The target is a bacterial protein containing a polymerase nucleotidyl transferase domain. Its site combines a helix near the N-terminus with neighboring loops rich in aspartate.

Target sequence: MDIDFEMEIKSITAQIVQKYGPEKIILFGSAARGAVGPDSDADFLIIKSQTPYYGADRIRELSRLIDRDIPVDFLVYRPEEFEKRPQMGDPFLKAILKEGKVLYG

The starting binder is a 122-residue nanobody: DVQLVESGGGLVQAGGSLRLSCAASGFTLSDYTMYWGRQAPGKGREWVSGIYKSESNTAYASSVKGRFTISRDNAKNTLYLQMNNLKPEDTALYYCARKRGSSGGGYKGVYWGQGTQVTVSS

Here is the predicted structure of the unmutated complex.
Amino acid sequence: MDIDFEMEIKSITAQIVQKYGPEKIILFGSAARGAVGPDSDADFLIIKSQTPYYGADRIRELSRLIDRDIPVDFLVYRPEEFEKRPQMGDPFLKAILKEGKVLYG
Amino acid sequence: DVQLVESGGGLVQAGGSLRLSCAASGFTLSDYTMYWGRQAPGKGREWVSGIYKSESNTAYASSVKGRFTISRDNAKNTLYLQMNNLKPEDTALYYCARKRGSSGGGYKGVYWGQGTQVTVSS
Repeated sequence: MDIDFEMEIKSITAQIVQKYGPEKIILFGSAARGAVGPDSDADFLIIKSQTPYYGADRIRELSRLIDRDIPVDFLVYRPEEFEKRPQMGDPFLKAILKEGKVLYG
Repeated sequence: DVQLVESGGGLVQAGGSLRLSCAASGFTLSDYTMYWGRQAPGKGREWVSGIYKSESNTAYASSVKGRFTISRDNAKNTLYLQMNNLKPEDTALYYCARKRGSSGGGYKGVYWGQGTQVTVSS
């Protein structure tokens, strides 16, 4: 991973931890695989127990707190949504659990 | 041209304090996110702290939170790192960094200073 891109990831992670207070942060997608270039984005799965019901509201709440200069995608799950045994019908979450990089928690 | 010049490093005993300065020229410091980073001998660079465009928005690596304070003086165009309760593991070359402006949304990296050495003896 580019050292300057890694510093941006650490900056974003520290802001989330200190301003949003999640239980866990997982980096996934191309950034987690180390396949990054100048235009790369970063995909974050955030685990937090006290969140709005709708996912779009969760993302809006988090996004207002975080200063970043790269494209980011936030996905915010409650612990029960994340820690429930992977359903056979949720291959997306299984891939994150298998290939994701835990940044916090 | 953009320049970042760190100063204030030195030799200090464990438990002591130092204040690092980063004099910026060629740009207005308050328009940019600024970082402090460090590199210990034989290790990679480590992000230490950031101060963001929102004036009260700061963040710290867990290893220094509660002991280090990032701040800036916009009138002097200078970034600071107050380091208290220093430990031998804080020994490193400390440098400031300015994020490149990203007026297109793409990642552009950072400008680095040359660094100031901090050595903490036990």

Numbering runs sequentially along each chain, not by an antibody scheme. All structures and binding outcomes here are computed predictions, not measurements. Each round alters the best design so far, and substitutions carry forward only where stated.

Is the T33K, Y107F variant predicted to lose affinity for the target? Yes, a great deal. In the starting binder, CDR1 residue T33 only grazes target D67, while Y107 in CDR3 lies against target D4, F5 and I70 and hydrogen-bonds to the backbones of D4, F5 and P38. Phenylalanine removes a hydroxyl, and lysine adds length and charge. The variant cannot be placed reliably on the target, and either substitution could be responsible.

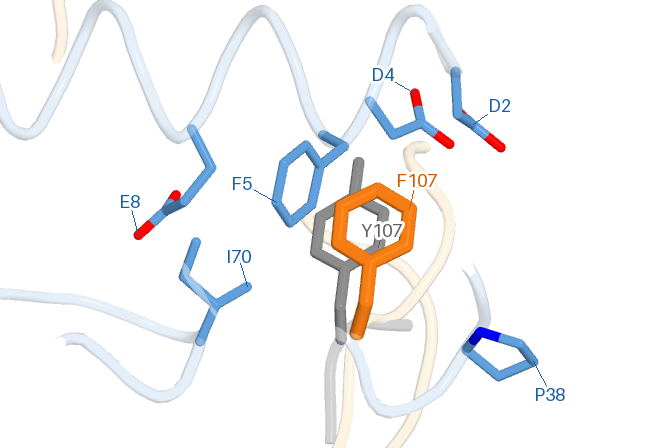
Y107F near target D4, F5, P38 and I70, with the old side chain gray, the new one orange and target residues blue. The close-ups each come from a single predicted structure, whose polar contacts are dashed; the text follows the consensus of the predictions, so the two can differ.

Following N57M, how does the binder compare with the best design so far? It is predicted to bind far worse. N57 in CDR2 hydrogen-bonds to target K19, and with methionine there, no dependable arrangement of the complex emerges. This edge of the interface probably needs a polar partner for the lysine.

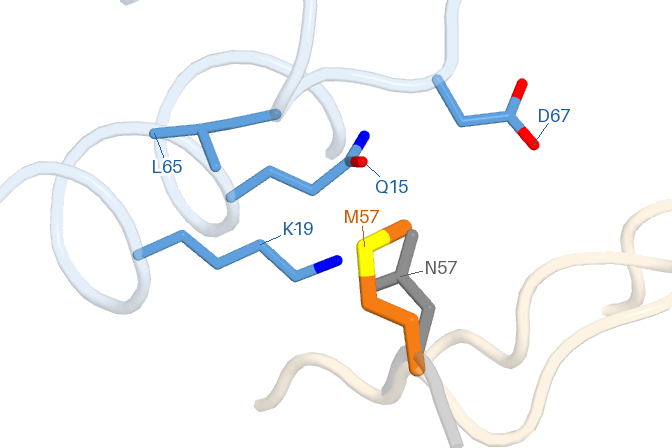
N57M, laid onto the earlier design's pose, near target Q15, K19, L65 and D67.

What is the verdict on K99R with G106R? Beneficial for predicted binding, and both CDR3 substitutions carry forward. K99 forms salt bridges with target E8 and D69; arginine keeps these, adds one to D67 and rests against R68. At binder position 106, a glycine with only glancing contacts becomes an arginine that lies against target P38 and pairs with D39. Both plausibly suit the acidic loops, though their contributions cannot be separated.

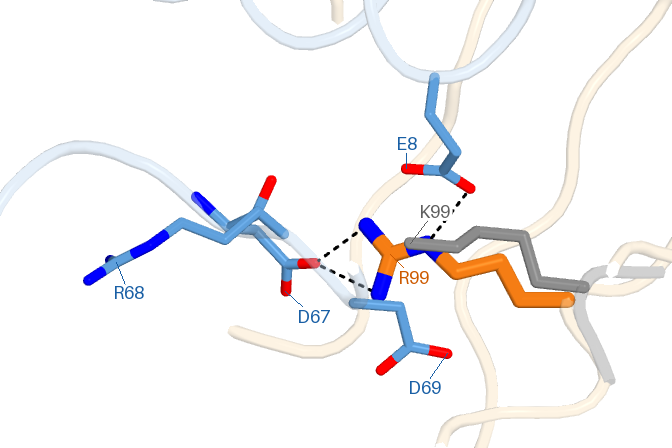
K99R among target E8, D67, R68 and D69.

What is the predicted binding consequence of R99P? Improvement, and a large one, so proline is kept. This CDR3 position gives up its salt bridges and simply nestles against target E8 and D69. Elsewhere, binder T33, N57 and the K53 backbone gain hydrogen bonds to target D69, Q15 and D67, respectively. Proline restricts the backbone, so it may hold the loop in a shape worth more than the charge of either lysine or arginine.

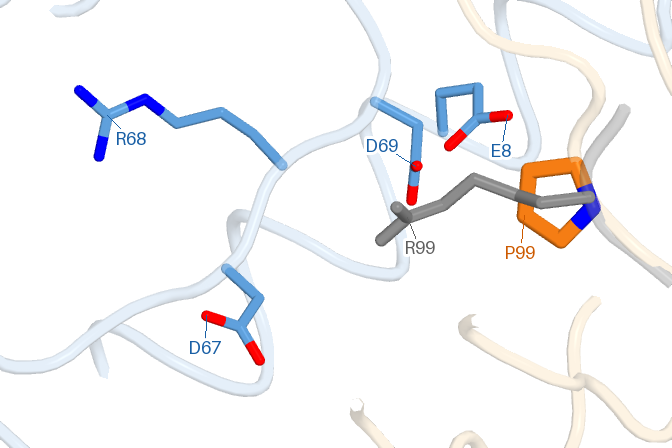
R99P beside target E8, D67, R68 and D69.

Would P99K with G109L make a stronger or weaker binder? Much weaker, as modelled. Lysine restores salt bridges to target E8 and D69, and leucine, further along CDR3, turns a faint touch on target D4 into a backbone hydrogen bond and packing against D4 and M7. However, binder T33 and K53 lose their hydrogen bonds to target D69 and D67. Removing proline is a plausible cause, but leucine may share the blame.

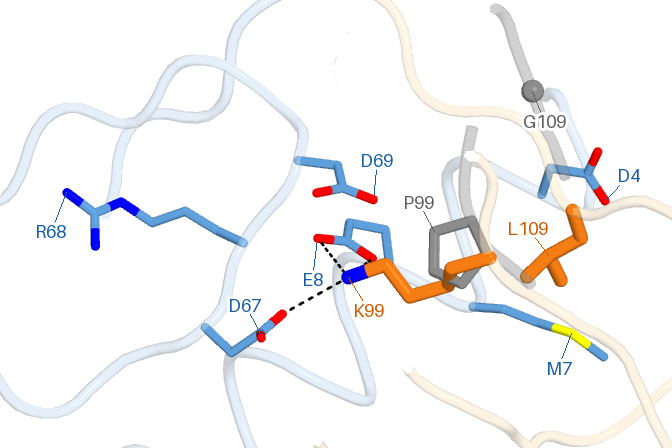
P99K and G109L with target D4, M7, E8 and D67 to D69.

Does the G101K, Y107H variant gain or lose affinity? It is predicted to lose affinity. Binder position 101 in CDR3 only brushes target D69, whether glycine or lysine. Histidine at 107 keeps much of tyrosine's packing and bonds to the target F5 backbone, but lacks the hydrogen bonds to target D4, E8 and P38. Binder R106 gains a salt bridge to target D39. The smaller ring may fit less well, although this round does not isolate it.

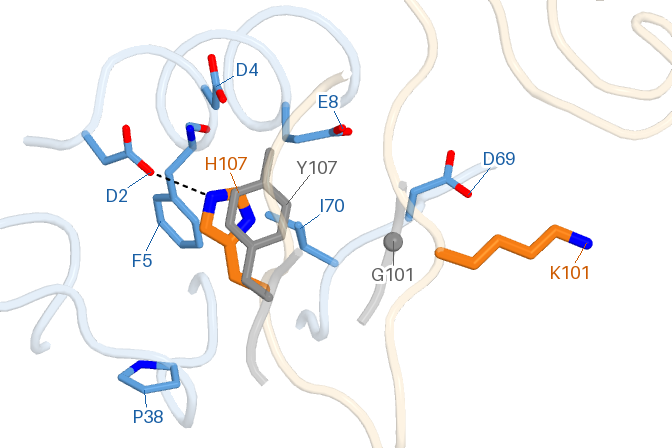
Y107H and G101K with target D4, F5, E8, P38, D69 and I70.

After G109Y, how does binding compare with the best design so far? It is computed to be far worse. Glycine scarcely reaches target D4, and tyrosine finds no lasting contact at all. Binder P99 also loses its packing on target D69, and binder Y107 its bond to the target D4 backbone. A bulky residue here probably disturbs the shape of CDR3.

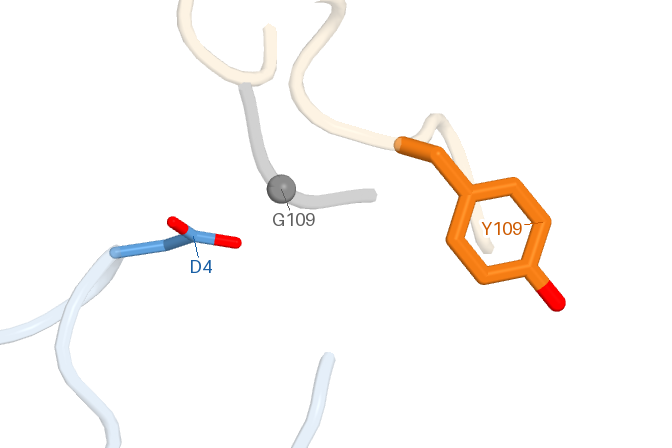
G109Y next to target D4.

And the verdict on R100V with R106G? Detrimental to predicted binding. CDR3 position 100 has no persistent target contact with either side chain. R106 leans on target P38, whereas glycine only skims P38 and P71. Binder Y107 meanwhile trades contacts with target E8 and the D4 backbone for others with D2 and V36. Removing two positive charges near an acidic surface may be the cost, but neither substitution is tested alone.

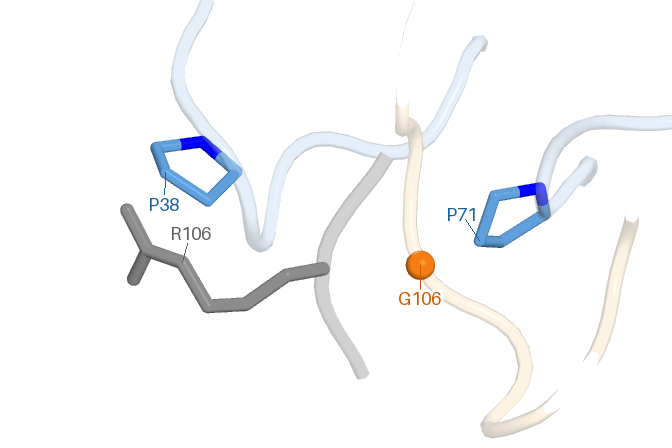
R106G near target P38 and P71.

What verdict describes the predicted effect of Y35L on binding? Decline, and a steep one. Y35 in CDR1 both presses against and hydrogen-bonds to target E8 and S11. Leucine touches target M7 instead, and binder N57 loses its bond to target K19. This polar patch of the helix appears to need tyrosine's reach and hydroxyl.

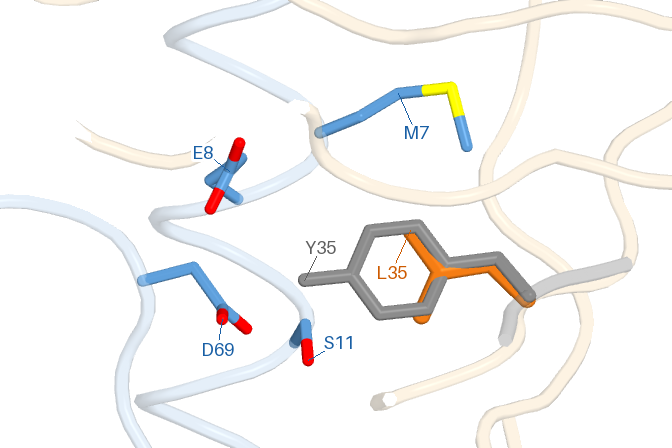
Y35L with target M7, E8, S11 and D69.

If Y52K and G109A are made together, is the binder stronger or weaker? Far weaker, by prediction. Y52 in CDR2 hydrogen-bonds to target S11 and lies against Q15 and D67, while binder G109 hardly meets target D4. The variant has no trustworthy modelled placement, so its contacts cannot be read. Losing the aromatic ring, constraining the CDR3 backbone, or both could account for the drop.

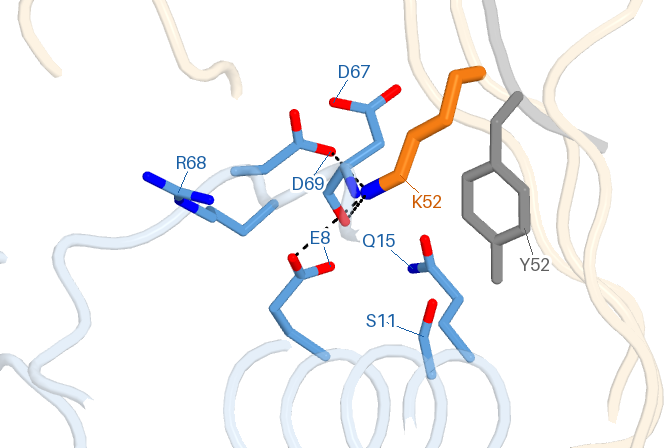
Y52K with target E8, S11, Q15 and D67 to D69.

Does G105A raise or lower affinity for the target? It lowers predicted affinity. This CDR3 glycine lightly touches target P38 and D39, and alanine touches P71 just as lightly. The contacts do not explain the result, though the loop may rely on glycine's flexibility.

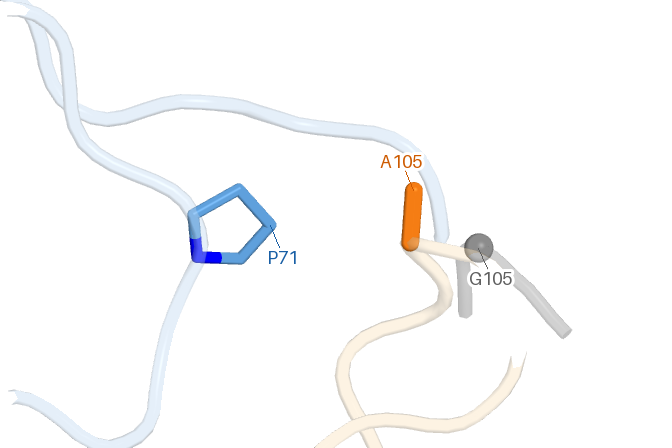
G105A beside target P71.

Following T33S and V110L, how does the binder compare with the best design so far? It is predicted to bind better, and both substitutions carry forward. Serine preserves threonine's hydrogen bond to target D69. In CDR3, leucine keeps valine's backbone bond and packing with target D4 and also reaches M7. Nearby contacts rearrange: binder Y35 exchanges a hydrogen bond to target S11 for one to D69, and binder R106 pairs with target D39. Extra hydrophobic contact with the methionine is a reasonable explanation, though serine may contribute.

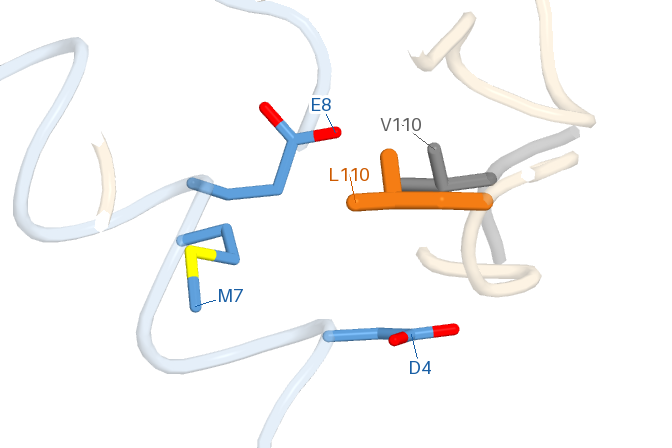
V110L with target D4, M7 and E8.

Would you call the S54K, L110R variant a stronger or weaker binder? Much weaker in the prediction. In CDR2, lysine keeps the backbone bond to target D67 but replaces serine's side-chain hydrogen bond with packing. Arginine at 110 loses leucine's hold on target D4 and M7, and the whole binder shifts. A charge may be poorly suited to the space beside that methionine, but the two effects remain entangled.

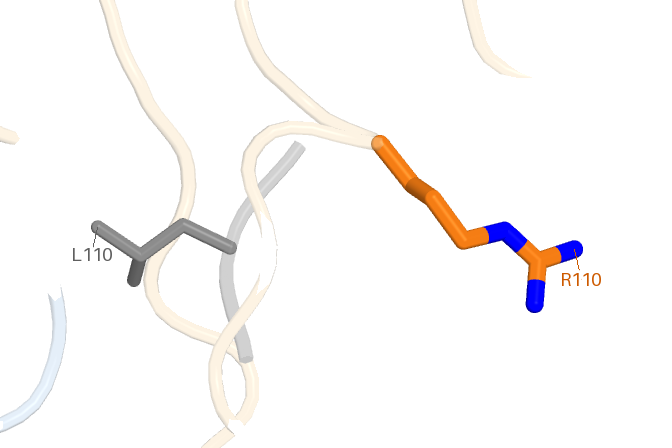
L110R, with the old binder laid onto the new pose and no target residue close enough to draw.

What is the verdict on S103K? Neutral for predicted binding, so serine stays. S103 in CDR3 hydrogen-bonds to the backbone of target R68, while lysine makes no steady contact. That bond seems to add little, perhaps because water can replace it.

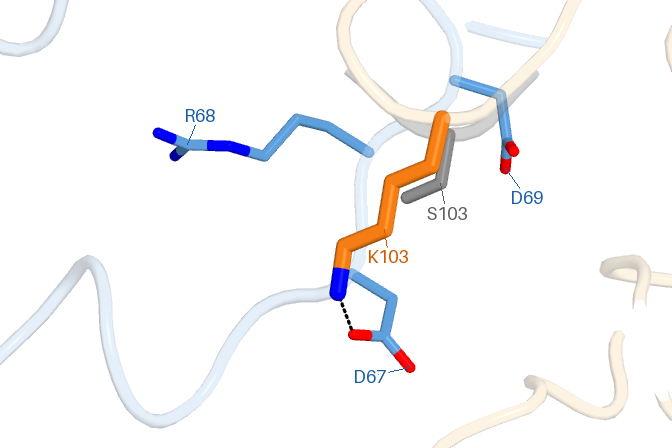
S103K near target D67, R68 and D69.

What effect is K53R expected to have on binding? None to speak of, so lysine stays. K53 in CDR2 only grazes target D67; arginine bonds to it through the backbone and forms a salt bridge with target D69. The cost of ordering and desolvating the charged groups may cancel that gain.

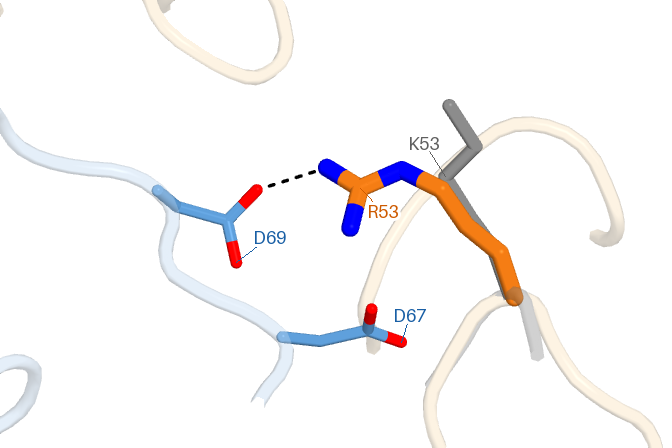
K53R with target D67 and D69.

Does the A59G, G105N variant gain or lose affinity? It loses heavily in predicted affinity. A59 in CDR2 fits against target A14 and Q15, whereas glycine only skims A14 and Q18. Binder position 105 remains in marginal contact with target D69 and P71. Losing the methyl group may leave a gap against the helix, but the G105A result suggests that replacing the glycine could also hurt.

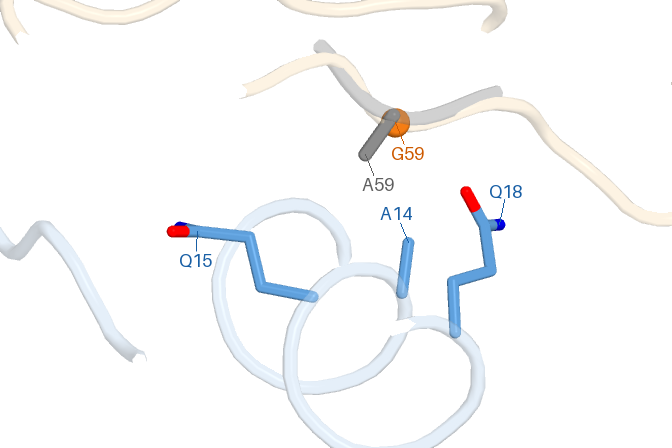
A59G facing target A14, Q15 and Q18.

The best design overall carries T33S, K99P, G106R and V110L. It is predicted to bind far better than the start, with a confidently modelled interface.

Its sequence is: DVQLVESGGGLVQAGGSLRLSCAASGFTLSDYSMYWGRQAPGKGREWVSGIYKSESNTAYASSVKGRFTISRDNAKNTLYLQMNNLKPEDTALYYCARPRGSSGGRYKGLYWGQGTQVTVSS

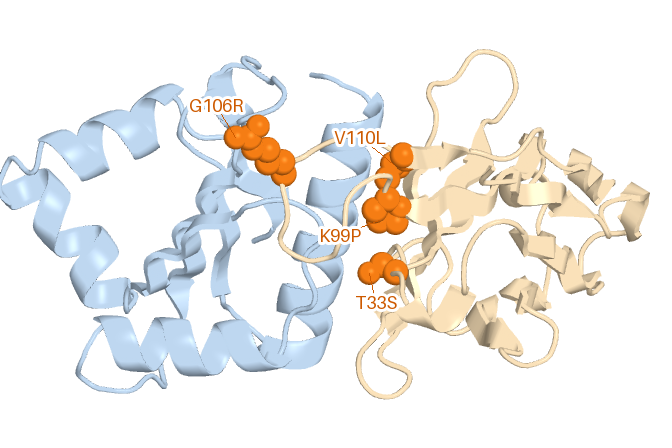
The final complex, with the target pale blue, the binder pale orange and the side chains that differ from the start as orange spheres.

Along the target's helix, the predictions favor a binder that combines close packing with polar partners. They prefer tyrosine at binder position 35, against target E8 and S11, and asparagine at 57, bonding to target Q15 and K19. Paired substitutions also support aromatic Y52, small A59 and hydrophobic L110, the last beside target M7. Binder framework residues R45, W47 and W112 cover that methionine too, though none is varied.

Toward the target's loops, the predictions favor proline at binder position 99 over a positive charge, probably for the shape it gives CDR3. With less certainty, they favor a small hydroxyl side chain at 33 for target D69, arginine at 106 for target D39, and tyrosine at 107 against target F5 and I70.

They argue against replacing binder glycines 105 and 109, swapping the polar groups at 35 and 57 for hydrophobic ones, or adding positive charge merely because the site is acidic. A new salt bridge need not improve predicted binding, and a residue that scarcely meets the target can still matter greatly.